Mutating a nanobody against an NTF2 fold immunity protein

The target is an NTF2 fold immunity protein from a Hymenobacter polymorphic toxin system: MRTKPGLQAVLLPDQATAVTVVEPLLFRIYGKDNIVRQRPYEAYLIDGFWYVSGTLPNGCDGGVFEIILNAKDSQVLQVTHGK

The starting binder is a nanobody of 124 residues: DVQLVESGGGLVHPGGSLRLSCAASGRTFSIRVMGWFRQAPGKDREFVAAILRRSGITYYADSVQGRFTISRDNDKNSVYLQMNSLKPEDTAVYYCAAIARVRVGGEPVLRDYWGRGTQVTVSS

Backbone model:
């Protein structure tokens, strides 16, 4: 039984790669200035999927992007942005 | 911390239906995503479905698309998995999971939280 692929078989093996890969897509969909304002991004890997979101300063209540990608092949499962 | 408790598992014949529930408690306002994974004996845990807490947008594994529906009730801090047209290969322990933003050493970070699981058995 194969429990998981090696790191070399996974396109998005770490947080730095995941957060870098999402920007070109998000810039085109939601605008570069809008997305850059949401840095630093937060990312979390769960069972082979990256969840990445923008952030806003404390006390701000606005929309941020959220995107989910398959770590193995970089397939985008969903992208969304509040407000 | 976030605590997750699943319920609704059981034994059902092929073609039947079950509805799983997952109640979240604790710092539930910090939850960003909730969802379901499953693990059959001798197999790796696999993704089933997820729902974004604020937008309600959903995702499904290909193997359950069209048969399972994830939904939420934010007032009750709960998510549900309606499972229709069940097959023997759906037999597994189903786990509720969440991604939440918590503080570790004063730094906001994302963490996962898991329930203990509920057994679903689809058998003649």

The site is mostly β-strand. It presents the target's aromatic Y44, F49 and Y51 and aliphatic I46, I68 and L77, together with acidic E42, D47 and E66 and polar S53, Q78 and T80. The binder covers it with its CDR loops and part of its framework. Residues are numbered sequentially along each chain, without an antibody numbering scheme. All structures and binding effects described here come from computation, and none has been measured.

Candidate 1. The binder bearing R103S is predicted to perform like the starting design. Neither arginine nor serine at this CDR3 position makes a lasting contact with the target, so the charge seems dispensable. The starting design remains the current lead.

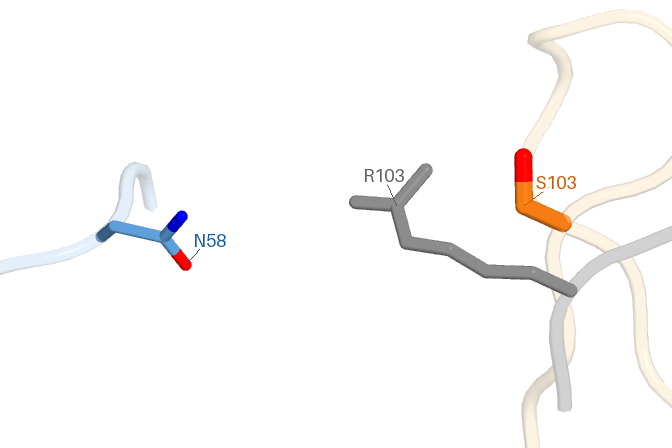
R103S near target N58, with the old side chain gray, the new one orange and target residues blue, as in all close-ups. Each close-up shows one of several predicted models, with close polar atoms joined by dashes; the discussion ignores those that don't recur across predictions.

Candidate 2. L52F presumably makes the binder superior to the current lead in target binding. In CDR2, leucine rests only against target E66, whereas phenylalanine also reaches Y51, I68, Q78 and T80. Binder S55 now touches and hydrogen-bonds to target T80 as well. The broad, flat ring probably covers surface that leucine leaves open. The mutation is kept.

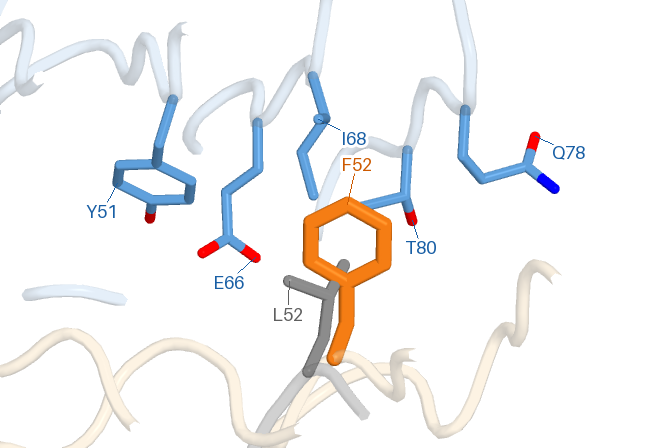
L52F with target Y51, E66, I68, Q78 and T80.

Candidate 3. After R111H, the binder is expected to hold the target far more loosely than the current lead does. This CDR3 arginine only grazes target Y44, yet the histidine variant has no reliable modelled pose. So faint a contact does not explain the loss, though arginine may help shape the loop. R111 stays.

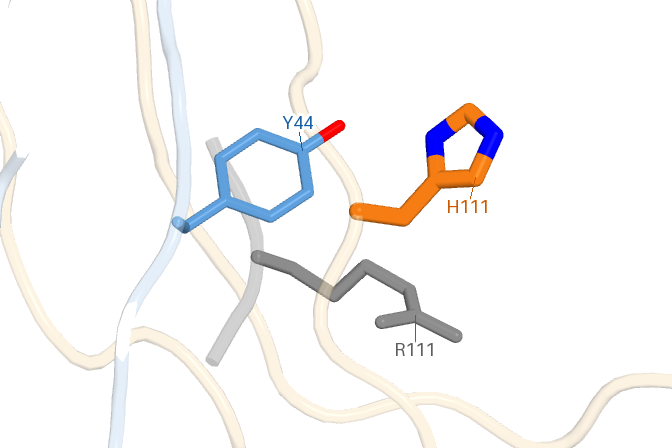
R111H with target Y44.

Candidate 4. D112T greatly weakens predicted binding. The CDR3 aspartate lies against target Y44 and I46 and hydrogen-bonds to Y44 through both backbone and side chain. With threonine, the complex cannot be modelled with confidence. A side chain that branches so near the backbone may crowd this close approach. The mutation is dropped.

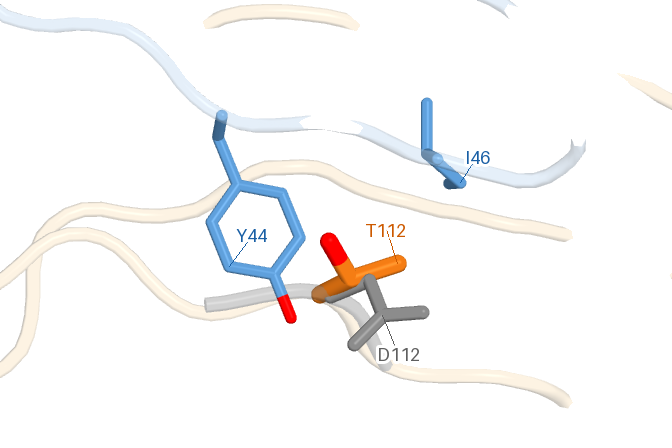
D112T, laid onto the earlier design's pose, with target Y44 and I46.

Candidate 5. What I99L produces is weaker predicted binding. Isoleucine in CDR3 touches target I46 and Y51, while leucine keeps Y51 but trades I46 for Y44. Binder F37 also loses target F49, and binder S55 its hydrogen bond to target T80. The two side chains are isomers, so shape evidently matters here, and I99 is retained.

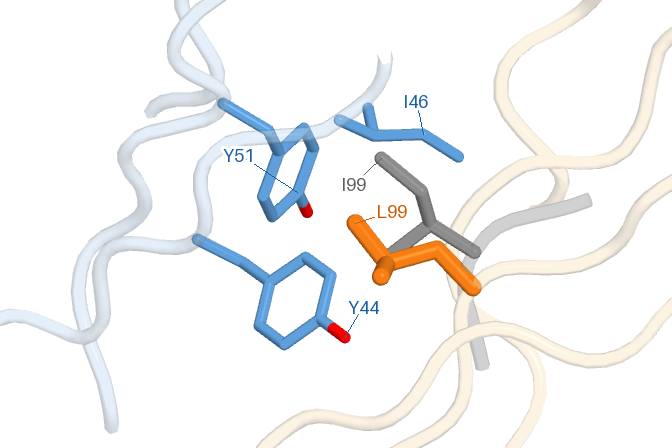
I99L with target Y44, I46 and Y51.

Candidate 6. The binder bearing I57H performs about like the current lead in the predictions. The contact made by this CDR2 position moves from target Q78 to T80. Binder R54 gains a hydrogen bond to target Y51 and a salt bridge to E66, while binder R101 no longer nestles against target E42. The new polar contacts bring no net advantage, and I57 stays.

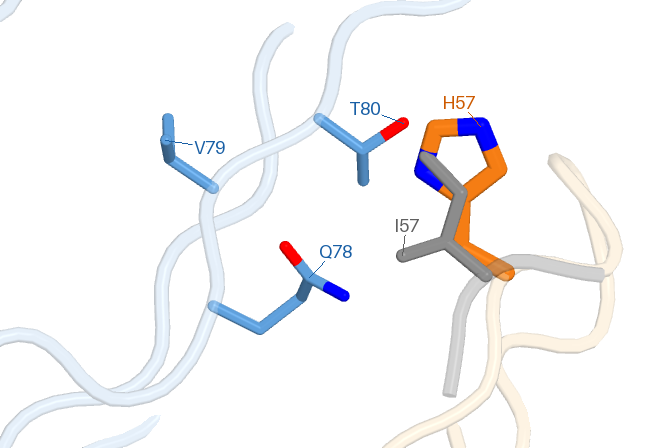
I57H with target Q78, V79 and T80.

Candidate 7. As a binder of this target, the F52S variant is presumably inferior to the current lead. Serine replaces all the ring's packing with a hydrogen bond to target E66. Binder S55 loses target T80, and binder T58 loses its backbone hydrogen bond to target Q78. Added contacts from binder F47 and Y59 apparently cannot make up for the missing ring. The mutation is set aside.

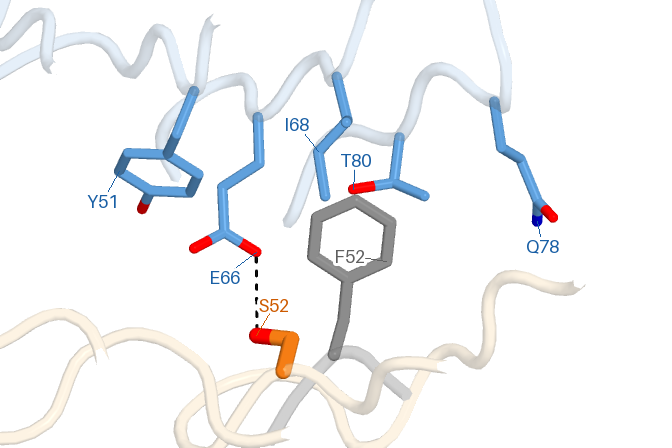
F52S with target Y51, E66, I68, Q78 and T80.

Candidate 8. After F52Y, the modelled binder holds on more loosely than the current lead does. Tyrosine still meets target Y51, E66, I68 and Q78, but both it and binder S55 lose T80. Binder I99 gains target Y44, while binder F37 loses target F49. The added hydroxyl may keep the ring from settling as phenylalanine does, and F52 stays.

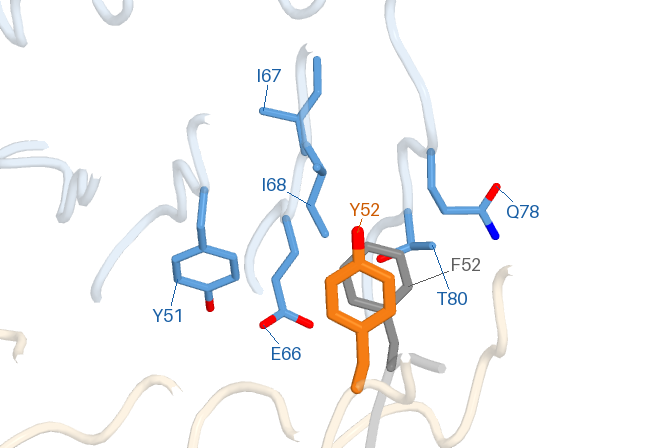
F52Y with target Y51, E66, I67, I68, Q78 and T80.

Candidate 9. Y59K is predicted to weaken binding sharply. Tyrosine in CDR2 rests on target L77, whereas lysine forms a salt bridge with D47 and lies against F49 and Y51. The binder shifts on the target, and its R32 and V33 leave target Y51 for other partners. The new ion pair seems to come at the expense of the original fit, so it is not carried forward.

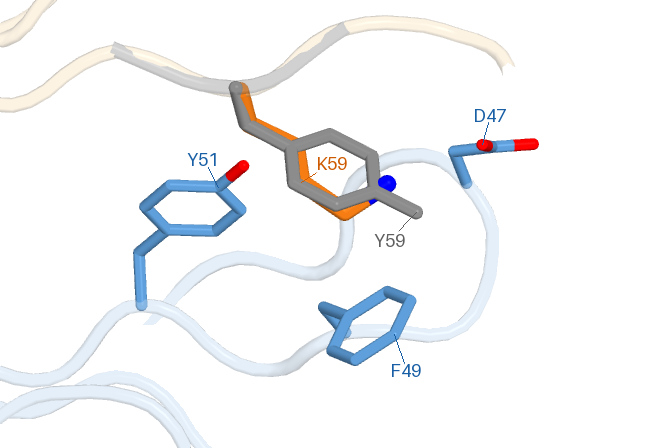
Y59K, with the old binder laid onto the new pose, and target D47, F49 and Y51.

Candidate 10. What D112G produces is much tighter predicted binding. Glycine gives up aspartate's side-chain hydrogen bond and its packing on target Y44 and I46, but keeps the backbone hydrogen bond to Y44. Binder I99 gains target Y44, although binder S55 loses its hydrogen bond to target T80. Taken with the threonine result, this suggests that the backbone does the useful work and that a side chain costs more in crowding or strain than it returns. The candidate, carrying L52F and D112G, becomes the current lead.

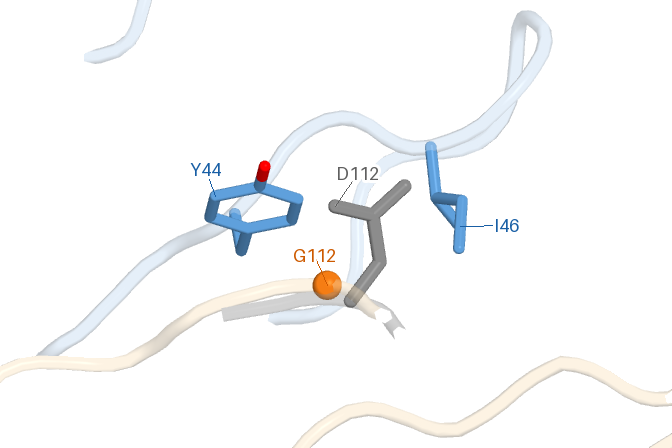
D112G with target Y44 and I46.

Candidate 11. The binder bearing I99R is predicted to underperform the current lead by a wide margin. Isoleucine now sits against target Y44, I46 and Y51, and arginine yields no dependable pose. A long, charged side chain is probably hard to accommodate in this largely nonpolar patch. I99 stays.

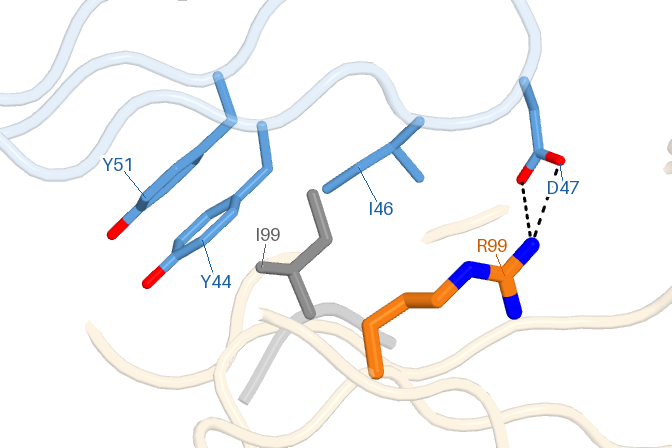
I99R with target Y44, I46, D47 and Y51.

Candidate 12. F52M presumably leaves the binder inferior to the current lead. Methionine keeps target E66, I68 and Q78 but misses Y51 and T80. A flexible hydrophobic chain seems unable to cover the same area as the ring, and the mutation is dropped.

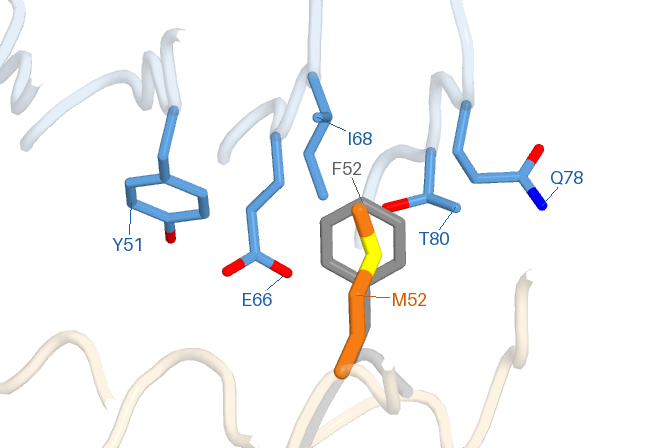
F52M with target Y51, E66, I68, Q78 and T80.

Candidate 13. After Y59F, the binder is expected to grip the target more tightly than the current lead does. Tyrosine touches only target L77 in this background, while phenylalanine also reaches I68 and Q78, and binder F47 gains target L77. Removing the hydroxyl may let the ring settle closer to these residues. Y59F joins L52F and D112G in the current lead.

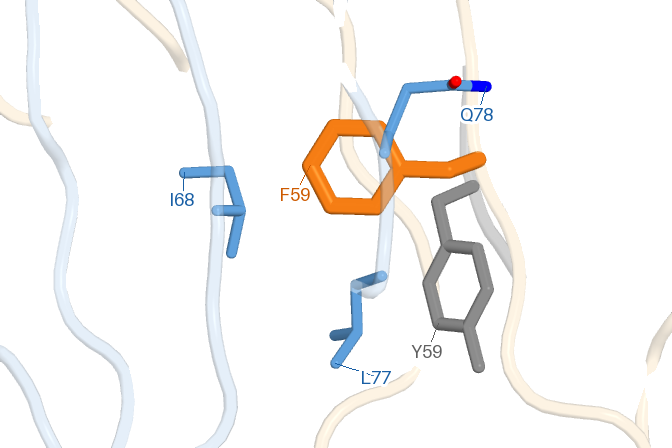
Y59F with target I68, L77 and Q78.

Candidate 14. F52Y, now in the presence of G112 and F59, greatly weakens predicted binding. Tyrosine gains a hydrogen bond to the backbone of target Q78 but loses Y51. Hydrogen bonds from binder R32 to target S53 and from the backbone of binder T58 to target Q78 also disappear. Satisfying the hydroxyl appears to disturb the surrounding fit, and F52 is retained.

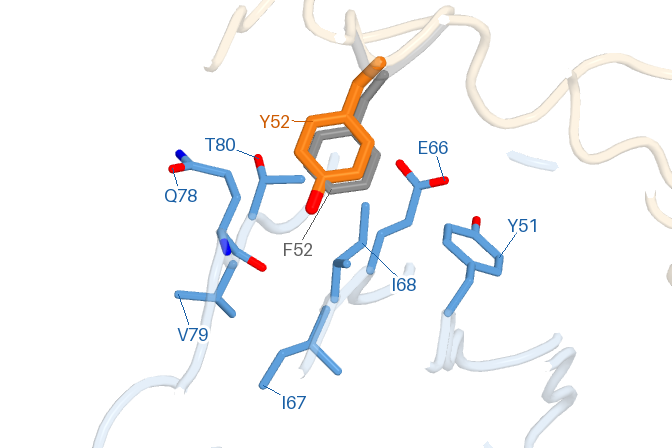
F52Y with target Y51, E66, I67, I68, Q78, V79 and T80.

Candidate 15. What F59T produces is essentially unaltered predicted binding. Threonine gives up the ring's packing on target I68 and L77, but still touches Q78 and hydrogen-bonds to the backbone of L77. A well-placed polar contact can apparently stand in for the ring here. With no gain, F59 stays.

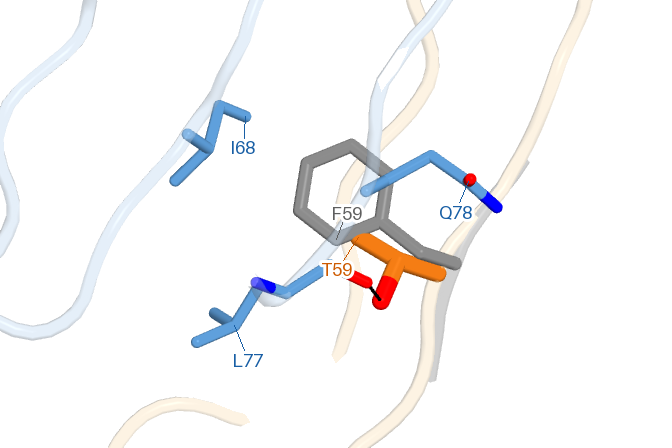
F59T with target I68, L77 and Q78.

Candidate 16. The binder bearing S55D is computed to perform about like the current lead. Both residues at this CDR2 position touch target T80, and aspartate adds a hydrogen bond to it. The cost of drawing a charged group away from water may cancel that benefit. S55 remains.

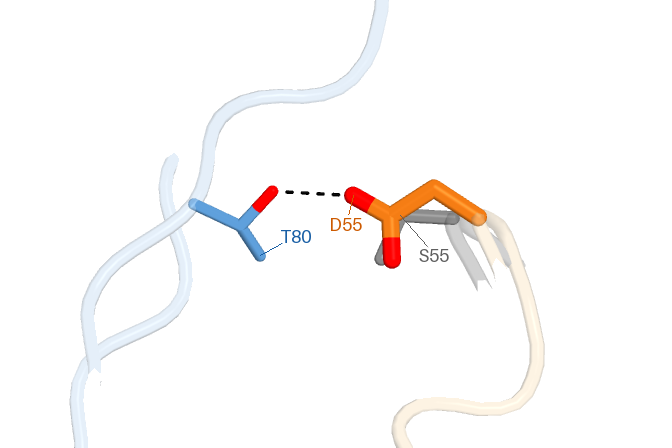
S55D with target T80.

Candidate 17. I99F presumably makes the binder far inferior to the current lead. Isoleucine fits against target Y44, I46 and Y51, but no trustworthy pose emerges with phenylalanine. Together with leucine and arginine, the result points to a space that selects for size and shape as well as nonpolar character. The mutation is discarded.

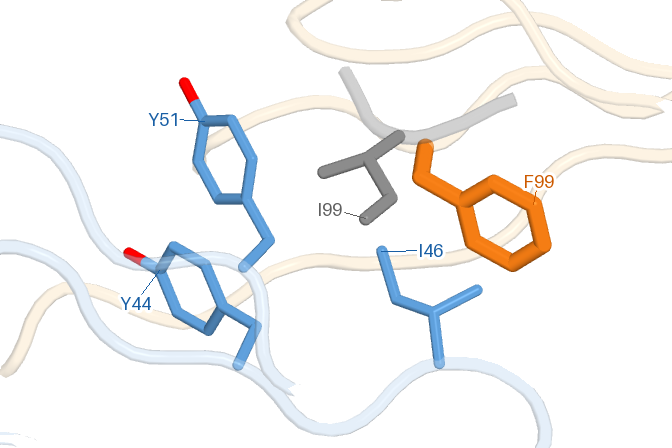
I99F with target Y44, I46 and Y51.

The best design overall is candidate 13, which carries L52F, Y59F and D112G. Its interface is modelled with confidence, and it is predicted to bind far better than the starting design.

Its sequence is: DVQLVESGGGLVHPGGSLRLSCAASGRTFSIRVMGWFRQAPGKDREFVAAIFRRSGITFYADSVQGRFTISRDNDKNSVYLQMNSLKPEDTAVYYCAAIARVRVGGEPVLRGYWGRGTQVTVSS

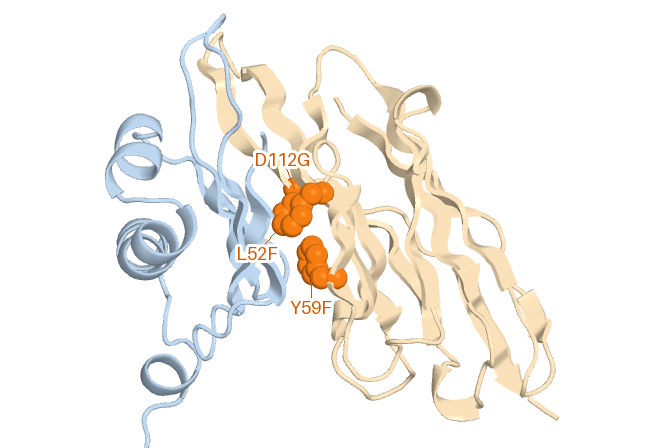
The final complex, with the target pale blue, the binder pale orange and the side chains that differ from the start shown as orange spheres.

Against this target, the predictions favor close-fitting nonpolar side chains and backbone hydrogen bonds. Binder position 52 does best with phenylalanine, spanning target Y51, E66, I68, Q78 and T80. Position 99 favors isoleucine against target Y44, I46 and Y51. Position 112 favors glycine, with its backbone bonded to target Y44. Position 59, beside target L77 and Q78, accepts either phenylalanine or threonine.

The modelled interface also includes salt bridges from binder R32 and R101 to target E42 and from binder R45 to target D47, along with packing by binder V33, F37, F47, L110 and W114, though none of these positions is tested by mutation. Binder positions 55, 57 and 103 tolerate the substitutions tried.

The predictions argue against tyrosine or smaller side chains at binder position 52, lysine at 59, leucine, arginine or phenylalanine at 99, histidine at 111 and threonine at 112. They also give little reason to pursue an extra hydrogen bond or salt bridge that disturbs the fit around it.